Side-chain changes in a minibinder against a Caulobacteraceae endonuclease domain

A tryptophan on a helix is the most distinctive residue of the site considered here, which also takes in a neighbouring strand and loop. The target is an endonuclease domain-containing protein from Caulobacteraceae, possibly a single domain of it, and the binder is a 94-residue minibinder. The structures and every gain or loss in binding are computed, and none has been checked by experiment.

Target sequence: MKAPALTTKRARALRARMSLPEVLLWRGLRGGRLADCKFRRQHPLGPYILDFYCDALKLALEIDGAGHDHPDNLRHDTRRDAWLASQGVRVIRIPAKAVLDNPDGVLLWLEETLRA

Starting design: GDELVRVLAQVDFPGVPSSADVESFSLDVNGRRVDFSHFAYQRLPNRLRVVFQYRARRAAVLRPGHRAVARVRLRSGRVVTGEATRVRIQPRRR

In the starting model, the binder's third strand pairs with the target through a backbone hydrogen bond from its Tyr41 to target Arg93. Each variant is made from, and compared with, the best design so far.

R43L+R88Q replaces two binder arginines: Arg43, on the third strand, lies against target His76, and Arg88, on the seventh, forms a salt bridge with target Glu112. The variant is predicted to bind more tightly, and both changes are carried forward. Leu43 meets target Asp81, Gln88 hydrogen-bonds to Glu112, and binder Ala20 takes over the contact with His76. Shorter, neutral side chains may fit more easily, though neither change can be credited alone.

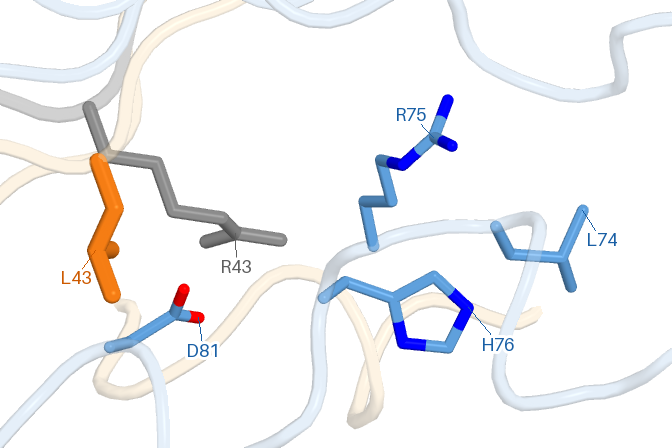
R43L, with the old side chain in gray, the new in orange, and target Leu74, His76 and Asp81 in blue. In every panel, a dashed line is a polar contact in that particular model; the discussion ignores those that don't recur across predictions.

F39H+R93K alters binder Phe39, a third-strand residue resting on target Val106 and Trp109, and binder Arg93, a loop residue grazing target Asn102 and Asp104. It underperforms in silico. His39 keeps the same partners and Lys93 reaches target Asp101. A polar ring probably suits the hydrophobic helix face less well.

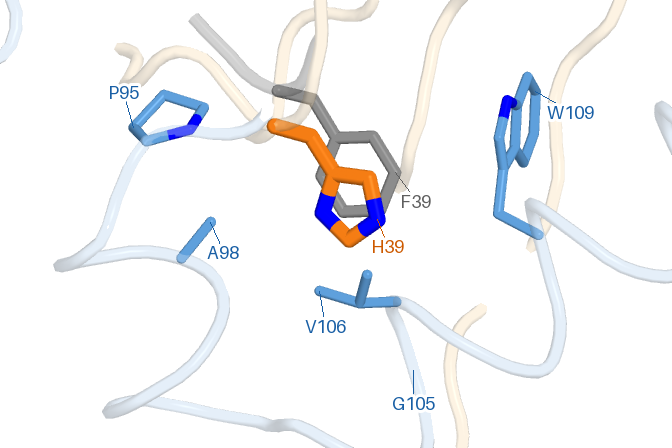
F39H beside target Gly105, Val106 and Trp109.

Y41D+Q42M removes binder Tyr41, which hydrogen-bonds to target Asp64 and lies against Arg93, and its neighbour Gln42, which touches target Ile92. Predicted binding is essentially unchanged, and the variant is not kept. The binder shifts, bringing Asp41 against target Trp109 while Met42 bonds backbone to backbone with target Val91. This new pairing may offset the lost tyrosine contacts.

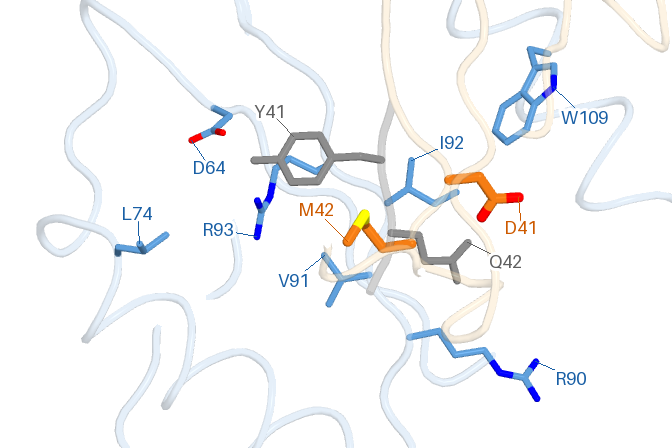
Y41D+Q42M with target Asp64, Val91, Ile92, Arg93 and Trp109.

F39W+Q88R enlarges the binder ring on target Val106 and Trp109 and restores arginine where Gln88 bonds to target Glu112. The pair is predicted to weaken binding greatly. The salt bridge returns, but the binder moves and its Trp39 only brushes target Pro95 and Ala98, suggesting that an indole is too bulky here.

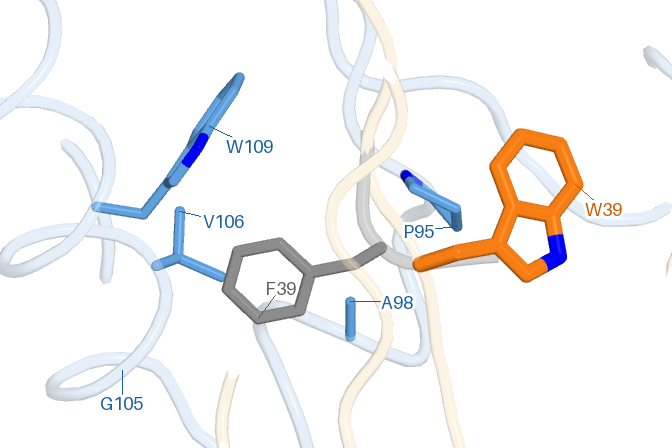
F39W among target Pro95, Ala98, Val106 and Trp109.

Y41V+L43V puts valines where binder Tyr41 engages target Asp64 and Arg93 and binder Leu43 meets target Asp81. The result is far inferior by the score. Val41 retains only the backbone bond, and Val43 scarcely reaches target Asp81 and Val91. Valine favors strands, but seems too short to replace these contacts, and no new pairing compensates.

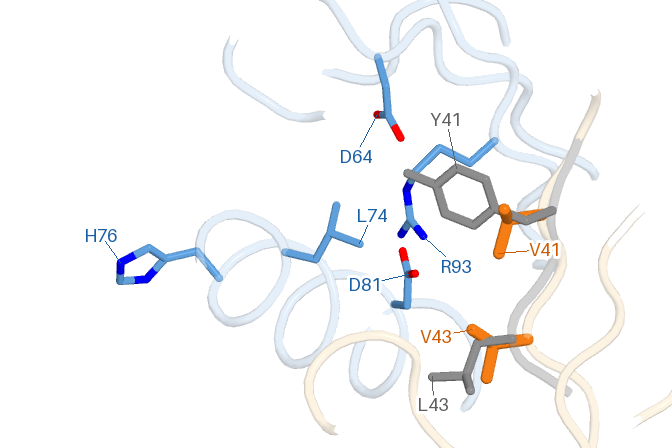
Y41V+L43V with target Asp64, Asp81 and Arg93.

L8K+F39D places charges at binder Leu8, on the first strand against target Trp109, and at Phe39, against target Val106 and Trp109. This variant is predicted to bind far more weakly, and no reliable arrangement of the complex emerges. The cost of burying charges on a hydrophobic surface is a likely cause.

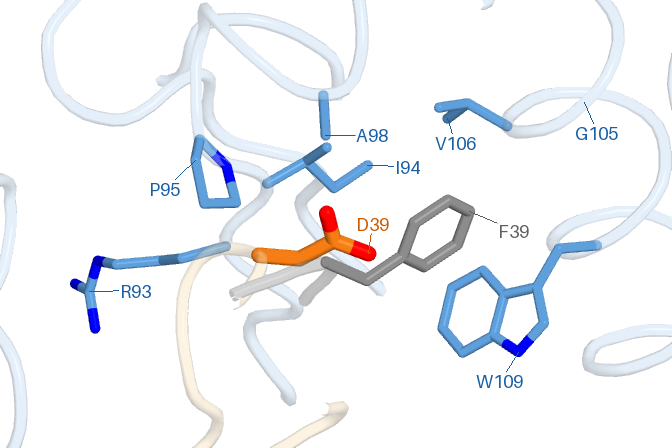
F39D, laid onto the earlier design's pose, near target Val106 and Trp109.

L8V+F39L gives the same two binder positions, both in contact with target Trp109, smaller aliphatic side chains. It outperforms in silico and becomes the best design so far. Leu39 holds both target Val106 and Trp109, while Val8 only skims the tryptophan. Binder Gln10 and Arg6 regain hydrogen bonds to target Trp109 and Asn102, respectively. Together, the smaller residues may let the sheet settle against the helix while keeping the contact nonpolar.

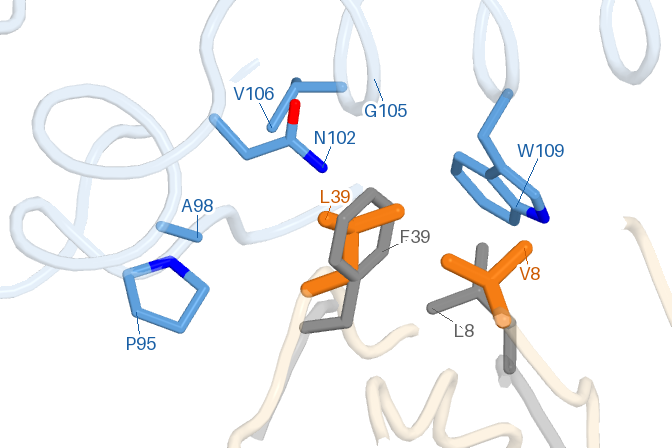
L8V+F39L facing target Asn102, Val106 and Trp109.

Q10E+V22I changes binder Gln10, the first-strand hydrogen-bond partner of target Trp109, and Val22, a loop residue without a lasting contact. Predicted binding weakens sharply, and the binder cannot be placed with confidence. A carboxylate may be poorly tolerated beside the tryptophan, although an effect of the loop change cannot be excluded.

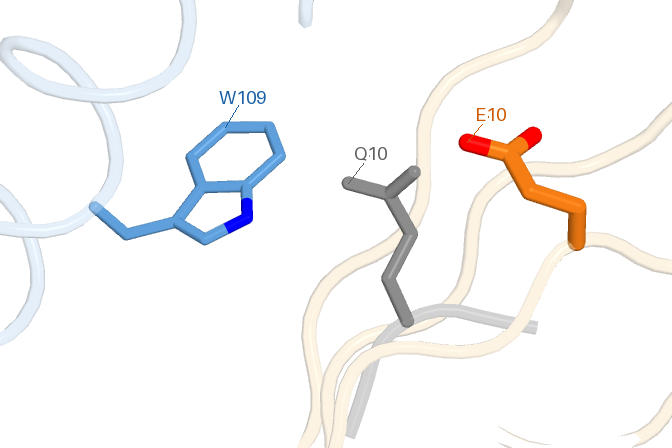
Q10E next to target Trp109.

Q10E+F25T combines the same change beside target Trp109 with replacement of binder Phe25, which covers target Leu74 from the second strand. It underperforms by a wide margin in silico. Neither new residue holds a contact, the binder shifts, and its Tyr41 loses the bond to target Asp64. Giving up contacts on both the helix and the loop plausibly unseats the sheet.

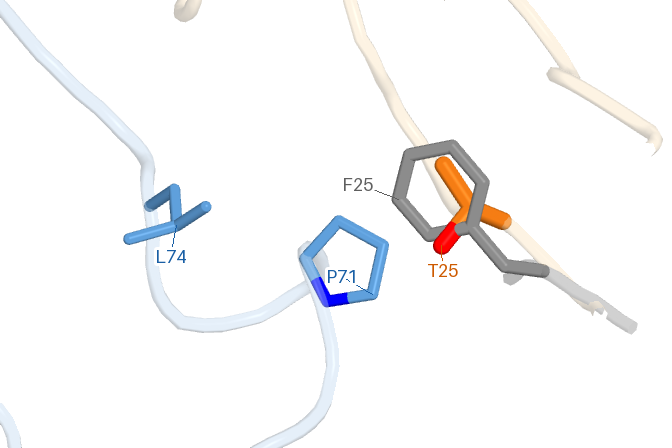
F25T near target Pro71 and Leu74.

Q10W+Y41M exchanges the binder's hydrogen-bond partners for target Trp109 and Asp64; the tyrosine also lies against target Leu74 and Arg93. Much weaker binding is predicted. In the shifted complex, Trp10 finds no stable partner, Met41 keeps only its backbone bond, and binder Leu39 leaves target Val106. Hydrophobic bulk apparently cannot stand in for these polar contacts.

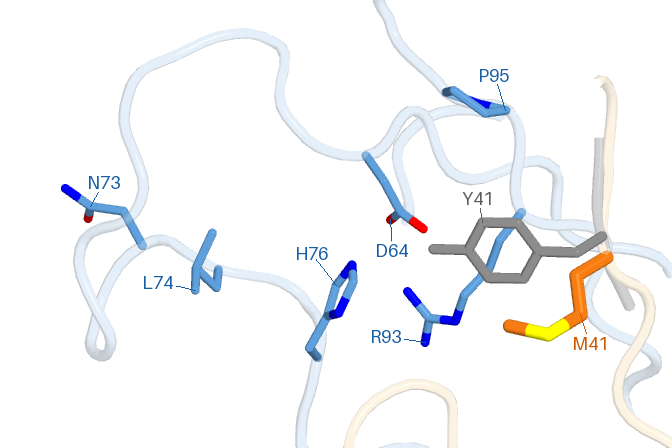
Y41M with target Asp64, Leu74 and Arg93.

Q42E+T85S changes binder Gln42, against target Ile92, and Thr85, a seventh-strand residue with no regular partner. By the score, it is far inferior. Glu42 still touches Ile92 and adds a salt bridge to target Arg90, while Ser85 stays unengaged. The binder moves, however, losing the bonds from its Arg6 to target Asn102 and its Gln10 to target Trp109. The new ion pair may draw the sheet out of position.

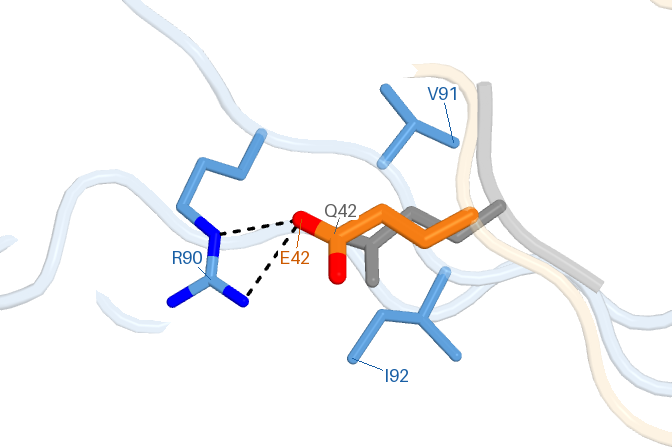
Q42E alongside target Arg90, Val91 and Ile92.

L39V+P91L shortens binder Leu39, on target Val106 and Trp109, and replaces Pro91, a loop residue that grazes target Leu108. The variant is predicted to bind far more weakly, with no dependable placement on the target. Valine may be too short to reach the helix, or losing proline may loosen the loop.

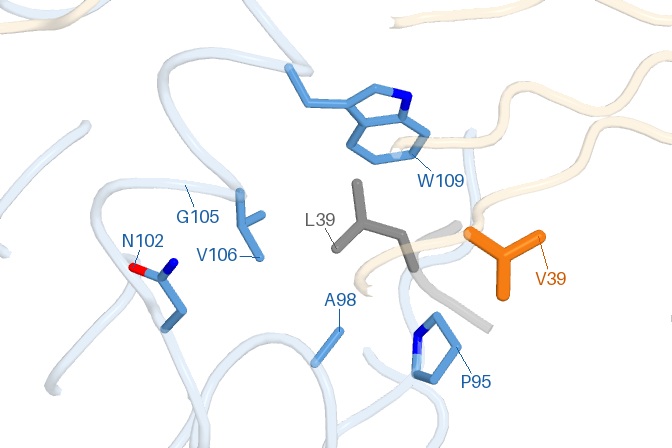
L39V opposite target Gly105, Val106 and Trp109.

L39H+Q88I changes the same leucine together with binder Gln88, which touches target Leu108 and bonds to Glu112. These changes are predicted to weaken binding greatly. His39 keeps the leucine's partners and hydrogen-bonds to the backbone of target Gly105 and Val106, but Ile88 merely touches Glu112, and binder Gln10 loses its bond to target Trp109. The new bonds probably do not repay these losses and the burial of a polar ring.

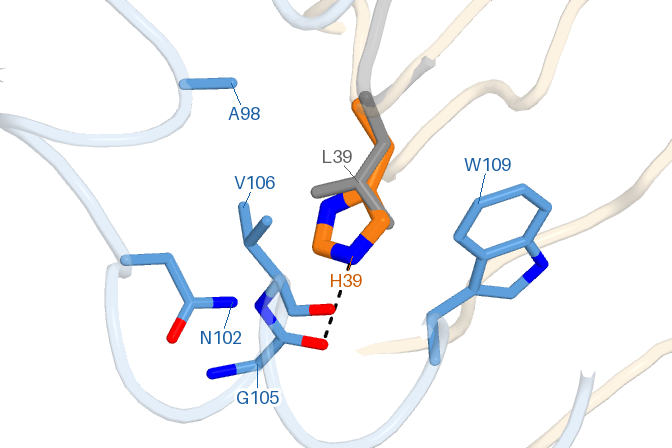
L39H with target Gly105, Val106 and Trp109.

L39M+Q53I again varies the binder leucine on target Val106 and Trp109, now with Gln53, which bonds from the fourth strand to target Asp101 and Asn102. It is inferior by the score. Met39 preserves the hydrophobic contacts, whereas Ile53 hardly reaches target Ala98, and binder Arg6 and Tyr41 lose their bonds to target Asn102 and Asp64. The thinner polar network is a likely explanation.

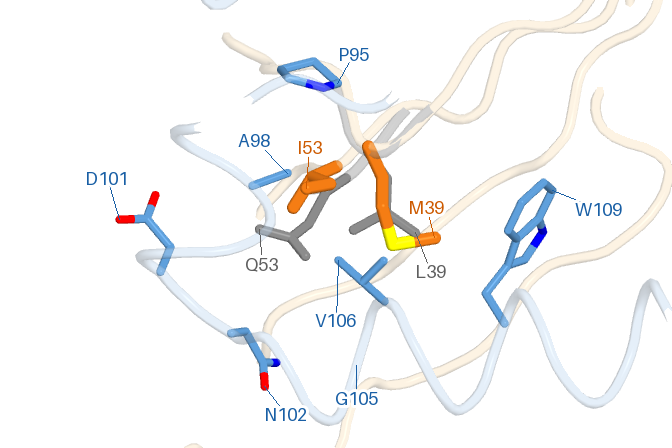
L39M+Q53I with target Asp101, Asn102, Val106 and Trp109.

P17E+S19P alters a binder loop in which Pro17 has no consistent contact and Ser19 hydrogen-bonds to target His76. The variant performs about equally in silico and is not retained. Glu17 remains free, and Pro19 rests on target Leu74 and His76, so packing may make up for the lost hydrogen bond.

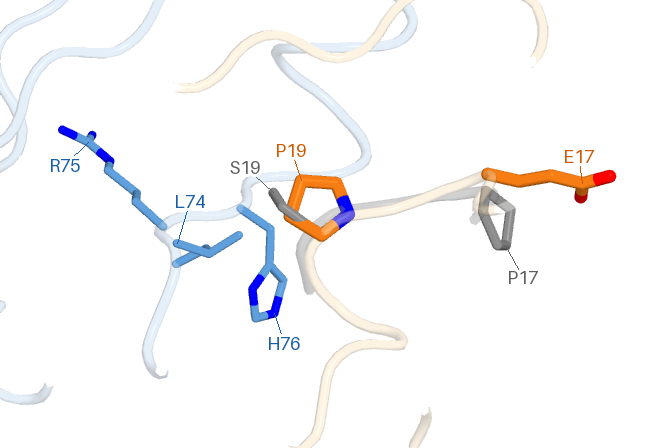
P17E+S19P by target Leu74, Arg75 and His76.

R6V+R93T removes binder Arg6, which forms a salt bridge with target Asp101 and hydrogen-bonds to its backbone and to Asn102, and binder Arg93, which only brushes Asp101. It is predicted to bind more weakly. Val6 and Thr93 make glancing contact with target Asn102 and Asp104, respectively, and binder Gln53 loses its bond to Asp101. This acidic patch seems to favor a long, positive side chain.

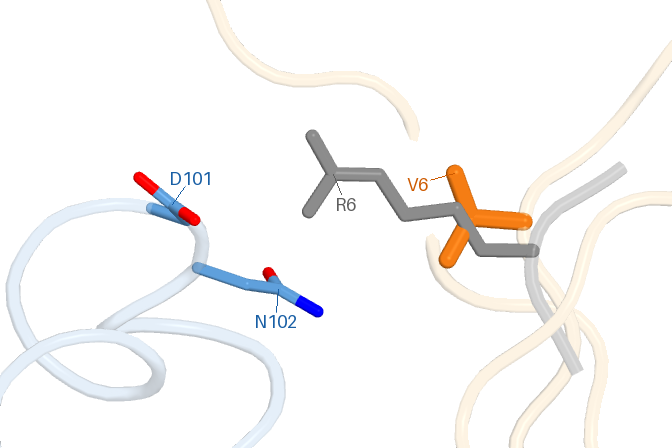
R6V near target Asp101 and Asn102.

The best design overall carries L8V+F39L+R43L+R88Q. It is predicted to bind far more tightly than the starting design, and its interface is modelled with confidence.

Final design: GDELVRVVAQVDFPGVPSSADVESFSLDVNGRRVDFSHLAYQLLPNRLRVVFQYRARRAAVLRPGHRAVARVRLRSGRVVTGEATRVQIQPRRR

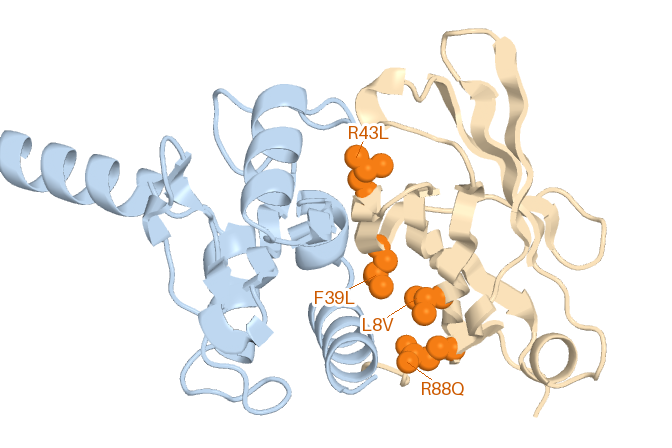
The final complex, with the target in pale blue, the binder in pale orange and the changed side chains as orange spheres.

The predictions favor a binder sheet that covers target Val106 and Trp109 with moderately sized nonpolar residues: leucine at position 39, accompanied by Val8, Ala40 and Val51. Around them, binder Gln10 bonds to target Trp109, binder Arg6 and Gln53 to target Asp101 and Asn102, and binder Arg86 and Gln88 to target Glu112. Across the site, binder Tyr41 pairs with the target strand and bonds to its Asp64, while binder Gln42 touches target Ile92 and binder Phe25 covers target Leu74.

Because the changes come in pairs, single-position preferences remain inferences. Even so, the predictions disfavor charged, polar, very large or short side chains at binder position 39, glutamate at 10 or 42, and swapping the hydrogen-bonding residues at 6, 10, 41, 53 or 88 for hydrophobic ones. An added salt bridge appears to be worth little if the sheet moves out of place.